The starting design was an antibody Fv against the anti-sigma factor antagonist from Desulfacinum, and it sat across a mostly helical face of that protein. Residues are numbered sequentially along each chain.

Target sequence: MGIRLDWNEDGAVSVAIEGRLDLETVPGIRKELLKAFKKRRPTEVVVDLEGIGRMDTAGVALLVELRNLVSGKGGSWRLERVSESVMKMLELARLDILADAGADHGRN

Starting design: VH: QVQLVQSGAEVKKPGASVKVSCKASGYTFIVFFLNWVRQAPGQGLEWMGLILPNIGTTNYAQKLQGRVTMTTDTSTSTAYMELRSLRSDDTAVYYCARLDPDFILDYWGQGTLVTVSS VL: DIQMTQSPSSLSASVGDRVTITCKASQNLKDFVGWYQQKPGKAPKRLIYSVSSLASGVPSRFSGSGSGTEFTLTISNLQPEDFATYYCQQWEGLPATFGQGTKLEIK

Heavy CDR-H1 lay against target L23, T57 and A58, while CDR-H2 reached target A93 and R94. Target L92 was surrounded by heavy F33, L50 and F103 and light W91 and L94, and the light chain also met target E84, S85 and K88. All structures and binding effects here were predicted from computer models, not measured. Each mutant was built on the best design so far, called the template, and compared with it.

The first mutant combined heavy L99W and F103T. Heavy L99 had only grazed target L92, whereas F103 had covered target S85, K88, M89 and L92. Carrying these edits, the binder was predicted to bind worse than the template. Heavy W99 reached target M89 and L92, but T103 held no lasting contact, and light F32 lost target S85. The added tryptophan probably could not make up for the missing phenyl ring.

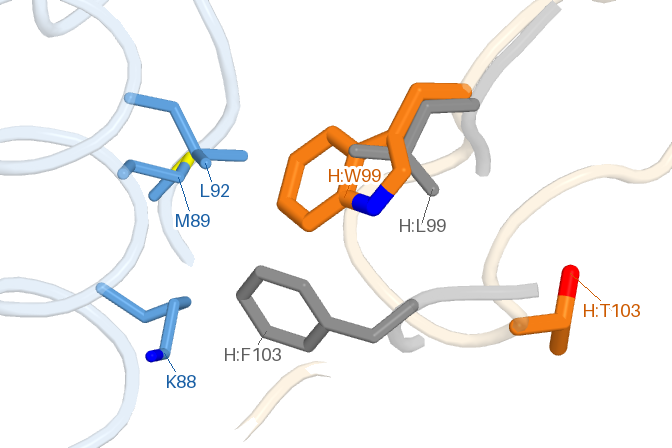
Heavy F103T and L99W by target K88, M89 and L92, with the old binder laid onto the new pose (old side chains gray, new ones orange, target residues blue). Each close-up shows one of several predicted models, with close polar atoms joined by dashes; only those that persist from model to model count as bonds in the text.

Next came heavy I55L and P101D. Heavy I55 had made no stable contact, and P101 had rested against target D56. With these edits, predicted affinity rose. Heavy L55 met target A61, and D101 formed a salt bridge with target R54. The new nonpolar contact, the charge pair or both may have helped. This mutant became the template.

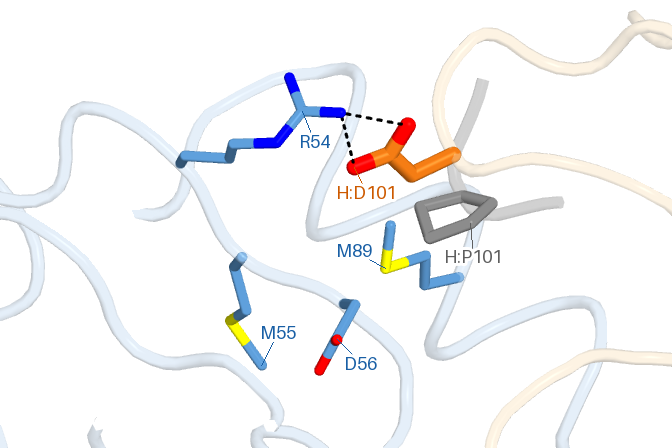
Heavy P101D beside target R54, M55, D56 and M89.

Heavy F33S and T58A changed a ring that had touched target T57, L92 and A93, and a threonine whose backbone had hydrogen-bonded to target R94. The mutant was predicted to be strongly affinity-lowering. Heavy A58 kept the backbone bond, but S33 fell out of contact and heavy F103 lost target L92. Despite small gains nearby, serine likely left the hydrophobic center of the interface underfilled.

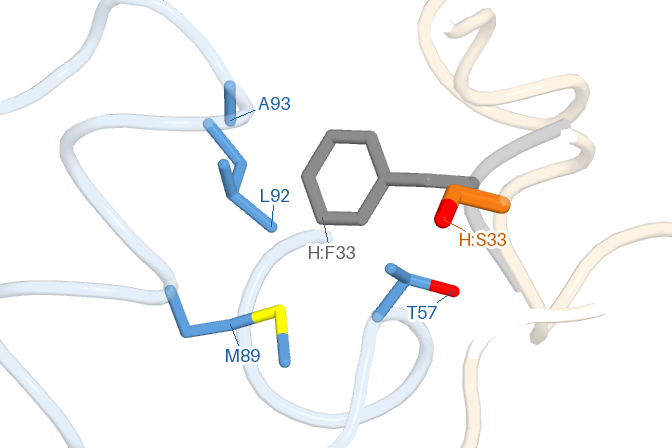
Heavy F33S with target T57, M89, L92 and A93.

Heavy T28W and V31M were tried with light K30W. Both heavy residues had touched target L23, with V31 also meeting target A58 and bonding to target T57 through its backbone; light K30 had lain against target E84. This binder was expected to bind far worse than the template. All three larger side chains kept the same partners, so the contacts did not explain the drop.

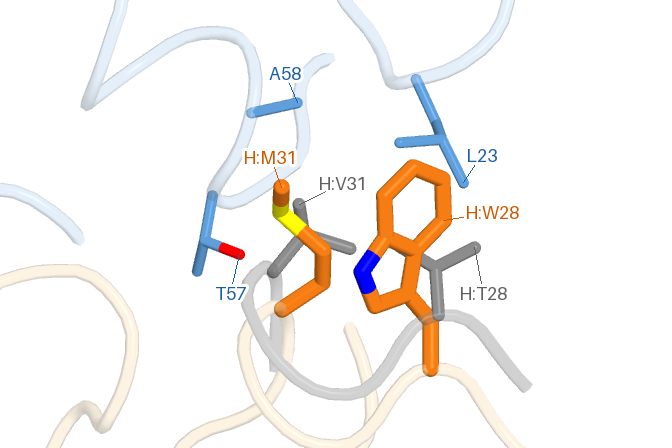
Heavy V31M and T28W near target L23, T57 and A58.

Another mutant joined heavy V31A to light G93Y and L94R. Heavy V31 had leaned on target L23 and A58, light G93 had skimmed target K88, and light L94 had touched target L92. Modelled affinity fell. Heavy A31 retained only backbone bonding to target T57, and light Y93 added little. Light R94 left target L92 and formed a salt bridge with target D96, but sat near the like-charged target R94. Lost hydrophobic contact and repulsion plausibly outweighed the new polar links.

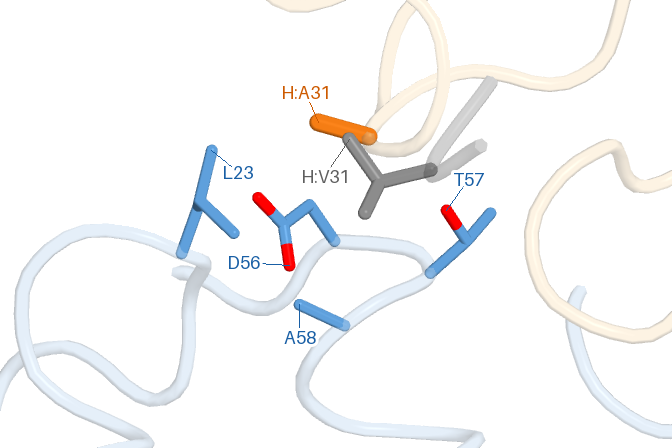
Heavy V31A among target L23, D56, T57 and A58.

Heavy V31I and N54L were then paired with light W91M. Heavy V31 had contacted target L23, T57 and A58, and heavy N54 had hydrogen-bonded to the backbone of target T57. Light W91 had touched target L92 and made a backbone bond to target K88. The computation classed this mutant as affinity-enhancing, and it became the template. Heavy I31 kept target L23 and T57, heavy L54 brushed target T57, A58 and A61, and light M91 kept only the backbone bond. Elsewhere, heavy T57 bonded to the backbone of target A93, and light K30 formed a salt bridge with target E84. Those links may have contributed, though no single edit could be credited.

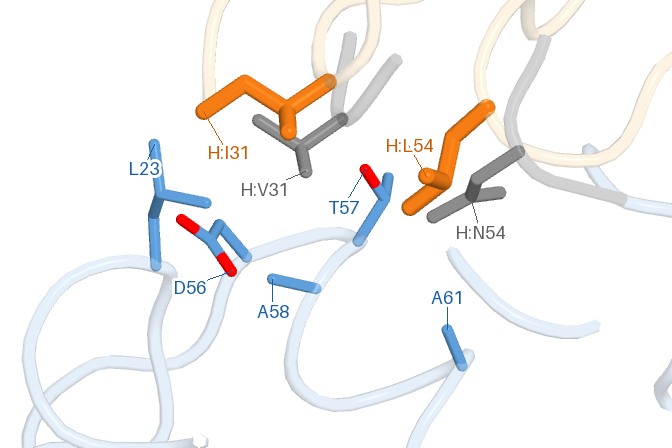
Heavy V31I and N54L with target L23, D56, T57, A58 and A61.

Heavy I31S and F33I went in with light L94I. Heavy I31 had met target L23 and T57, heavy F33 target T57, L92 and A93, and light L94 target L92. The resulting binder was predicted to bind much more weakly than the template. Heavy S31 traded its partners for a hydrogen bond to target D56, heavy I33 touched target M89 and L92, and light I94 stayed on target L92. The template's two new polar links vanished. The smaller heavy side chains probably covered the surface around target L23 and T57 less well.

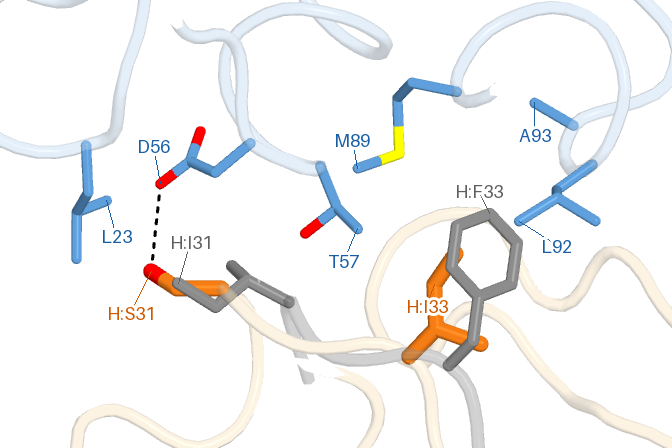
Heavy F33I and I31S near target L23, D56, T57, M89, L92 and A93.

Heavy F33R, L52R and L54F all bordered target T57. Heavy F33 had also reached target L92 and A93, while L54 had only loose contacts. With this set, computed affinity dropped steeply. The model could not place the binder reliably, so no new contacts could be read. Two arginines may have been too costly to bury against a largely nonpolar surface.

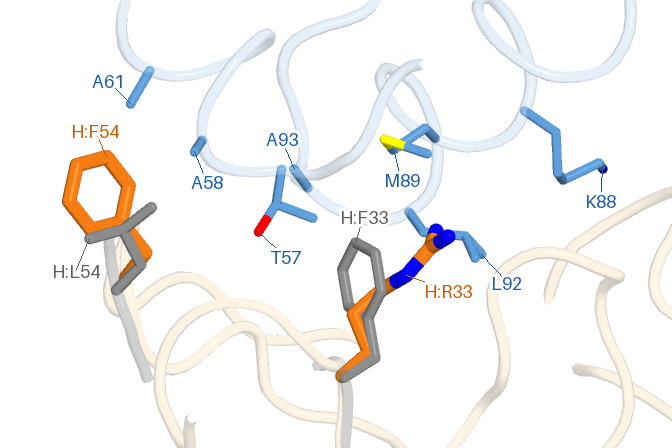
Heavy F33R and L54F, laid onto the earlier design's pose, with target T57, A58, A61, K88, M89, L92 and A93.

Heavy T28S and L52N altered residues that had touched target L23 and T57, respectively. The pair was predicted to be affinity-lowering. Heavy S28 only grazed target L23, while N52 stayed against target T57 and added a hydrogen bond. Neighboring residues gained contacts, but light K30 lost its salt bridge. The new hydrogen bond may not have repaid the cost of stripping water from an amide.

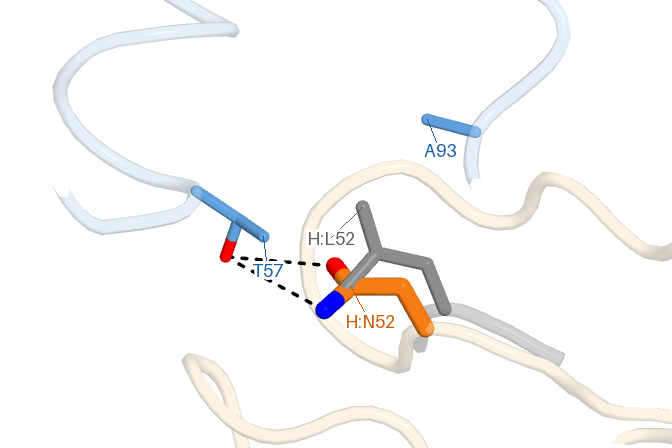
Heavy L52N beside target T57 and A93.

Heavy L54I and T57A were combined with light E92W. Heavy L54 had brushed target T57, A58 and A61, heavy T57 had touched and hydrogen-bonded to target A93, and light E92 had made a backbone bond to target K88. Carrying these edits, the binder was expected to bind better, and it became the template. Heavy I54 settled against target A58 and A61, heavy A57 still touched target A93, and light W92 kept the backbone bond. Heavy L55 regained target A61, and light M91 reached target L92. Closer nonpolar packing seemed to outweigh the lost hydrogen bond, the loss of light K30's salt bridge, and light D31 approaching the like-charged target E84.

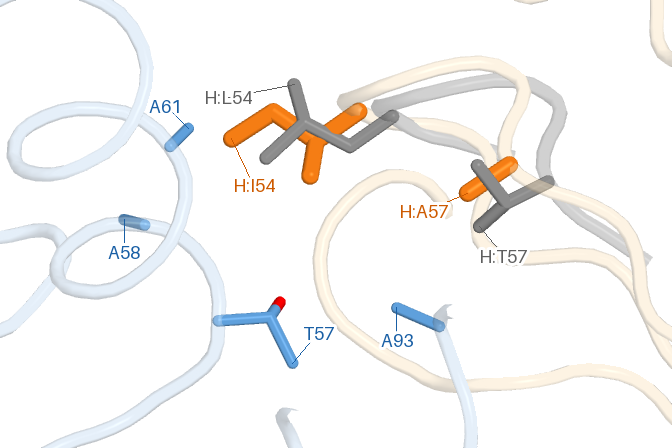
Heavy L54I and T57A with target T57, A58, A61 and A93.

Heavy I31V and L55S came with light F32Y. Heavy I31 had contacted target L23 and T57, heavy L55 target A61, and light F32 target E84 and K88. Predicted affinity fell sharply. Heavy V31 kept its partners and added target D56, but heavy S55 lost hold of the target. Light Y32 retained only target K88, and light M91 slipped off target L92. Thinner packing in both chains was the likely cause.

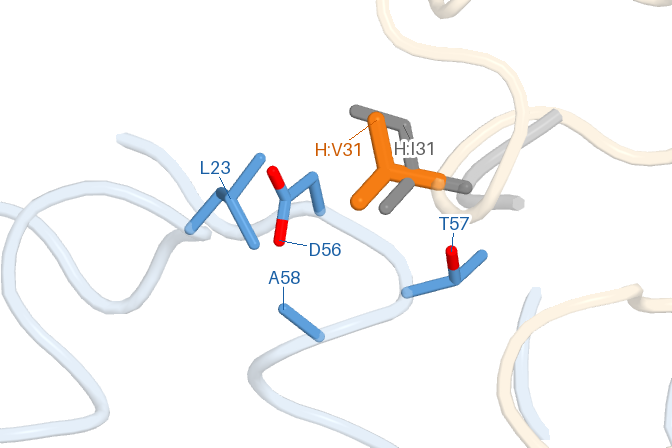
Heavy I31V near target L23, D56, T57 and A58.

Heavy F33L, N59E and F103I changed three neighbors of target L92. By then heavy F33 spanned target T57, M89, L92 and A93, and F103 covered target S85, K88, M89 and L92. Heavy N59 had bonded to the backbone of target L92 and touched target R94. The model marked this mutant as severely affinity-lowering, and its placement was uncertain. Removing both rings and a hydrogen-bond donor may have dismantled the main anchor.

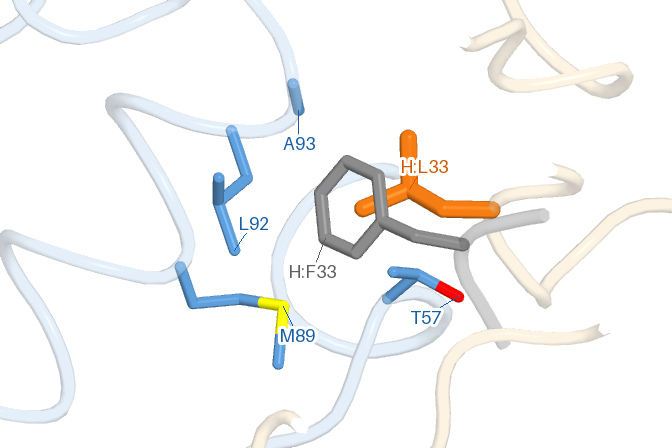
Heavy F33L with target T57, M89, L92 and A93.

Heavy F33L was also tried with heavy F32H and N59D. Heavy F32 had merely skimmed target T57, while F33 and N59 had the contacts just described. This binder was predicted to bind far worse than the template. Heavy H32 remained marginal, and L33 touched only target L92. Heavy D59 formed a salt bridge with target R94 but gave up the backbone bond, which a carboxylate cannot donate. The charge pair apparently did not offset these losses.

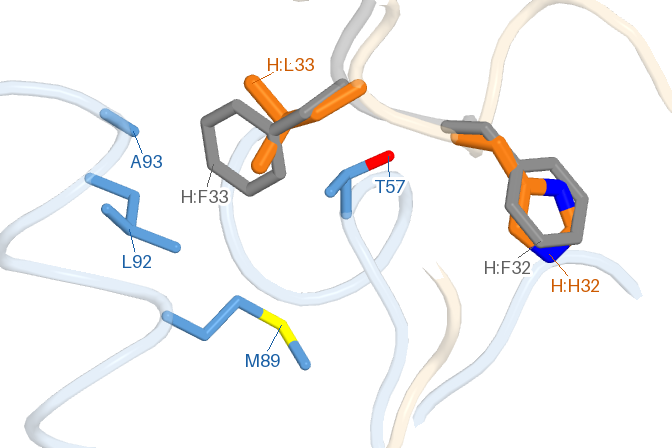
Heavy F33L and F32H beside target T57, M89, L92 and A93.

Heavy L55I and F103L were joined by light F32R. Heavy L55 had rested on target A61, heavy F103 along target S85, K88, M89 and L92, and light F32 on target E84 and K88. Computed affinity dropped substantially. Heavy I55 made only glancing contacts, heavy L103 kept just target L92, and light R32 kept just the like-charged target K88. Light W92 gained contacts, but heavy T28, F33 and I54 each lost one. The two rings had probably covered this helix better than their replacements could.

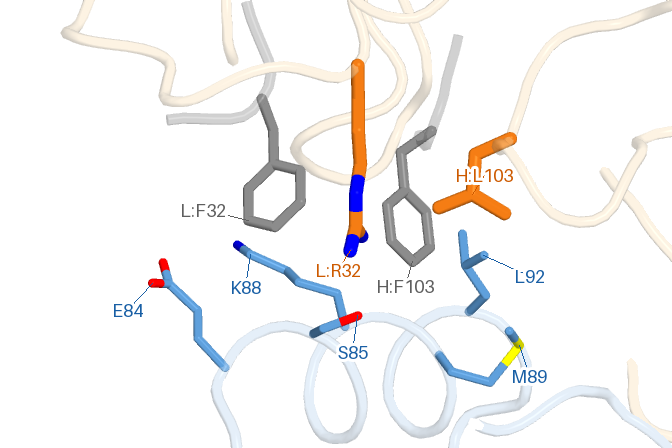
Heavy F103L and light F32R with target E84, S85, K88, M89 and L92.

Heavy F32R and L52V changed one residue that had skimmed target T57 and another that had sat against it. The mutant was predicted to be strongly affinity-lowering. Heavy R32 stayed peripheral, and V52 touched target T57 and A93, while heavy A57 lost target A93. These modest shifts did not account for so large a decline.

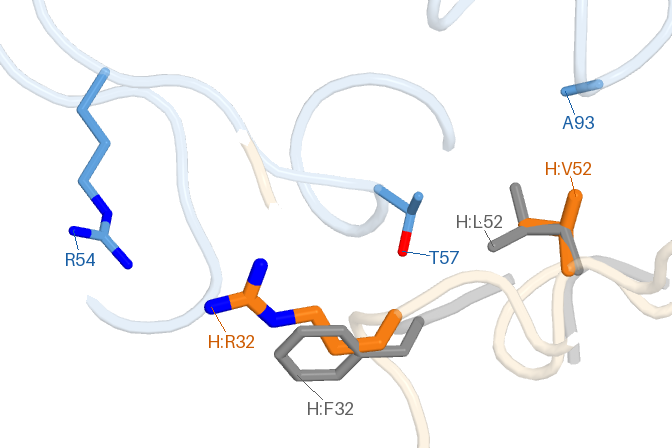
Heavy L52V and F32R near target R54, T57 and A93.

Heavy I31E, F33N and F103Y replaced the residue against target L23 and both heavy-chain rings against target M89 and L92. Carrying them, the binder was expected to bind much worse than the template. No dependable pose emerged. Polar groups at three hydrophobic contacts were a plausible cause, though the tyrosine could not be judged separately.

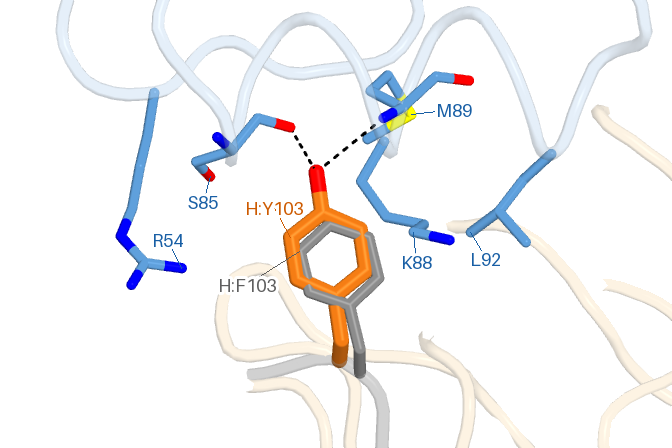
Heavy F103Y with target R54, S85, K88, M89 and L92.

The best design overall was the template made by heavy L54I and T57A with light E92W. Relative to the start it carried heavy V31I, N54I, I55L, T57A and P101D, plus light W91M and E92W. It was predicted to bind far better than the starting design, with a confidently modelled interface.

Final design: VH: QVQLVQSGAEVKKPGASVKVSCKASGYTFIIFFLNWVRQAPGQGLEWMGLILPILGATNYAQKLQGRVTMTTDTSTSTAYMELRSLRSDDTAVYYCARLDDDFILDYWGQGTLVTVSS VL: DIQMTQSPSSLSASVGDRVTITCKASQNLKDFVGWYQQKPGKAPKRLIYSVSSLASGVPSRFSGSGSGTEFTLTISNLQPEDFATYYCQQMWGLPATFGQGTKLEIK

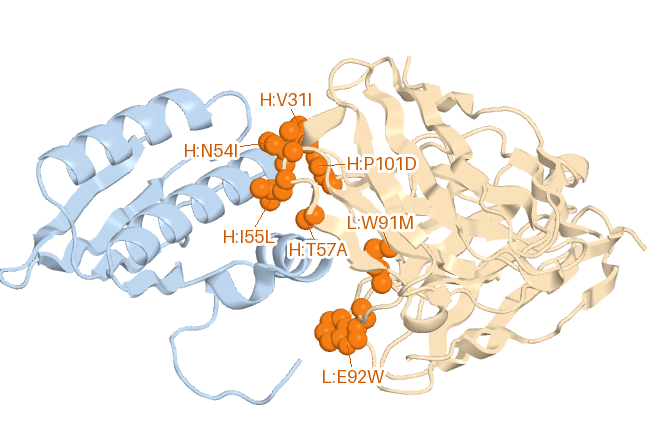
The final complex, with the target pale blue, the binder pale orange and side chains that differ from the start as orange spheres.

Because every mutant held several edits, the preferences at single positions remained inferences. The predictions favored a hydrophobic enclosure around target M89 and L92, with phenylalanines at heavy 33 and 103, supported by heavy L50 and light M91 and L94. Every mutant that replaced either ring fared worse. They also favored branched nonpolar side chains at heavy 31, 52, 54 and 55, facing target L23, T57, A58 and A61, while alanine sufficed at heavy 57 against target A93. At the rim, the favored design had heavy D101 paired with target R54, heavy N59 bonded to the backbone of target L92, and light F32 against target E84 and K88. The changes to avoid, on these predictions, were shrinking the central rings, putting polar or charged groups on the nonpolar patches, and giving up existing contacts for a new salt bridge.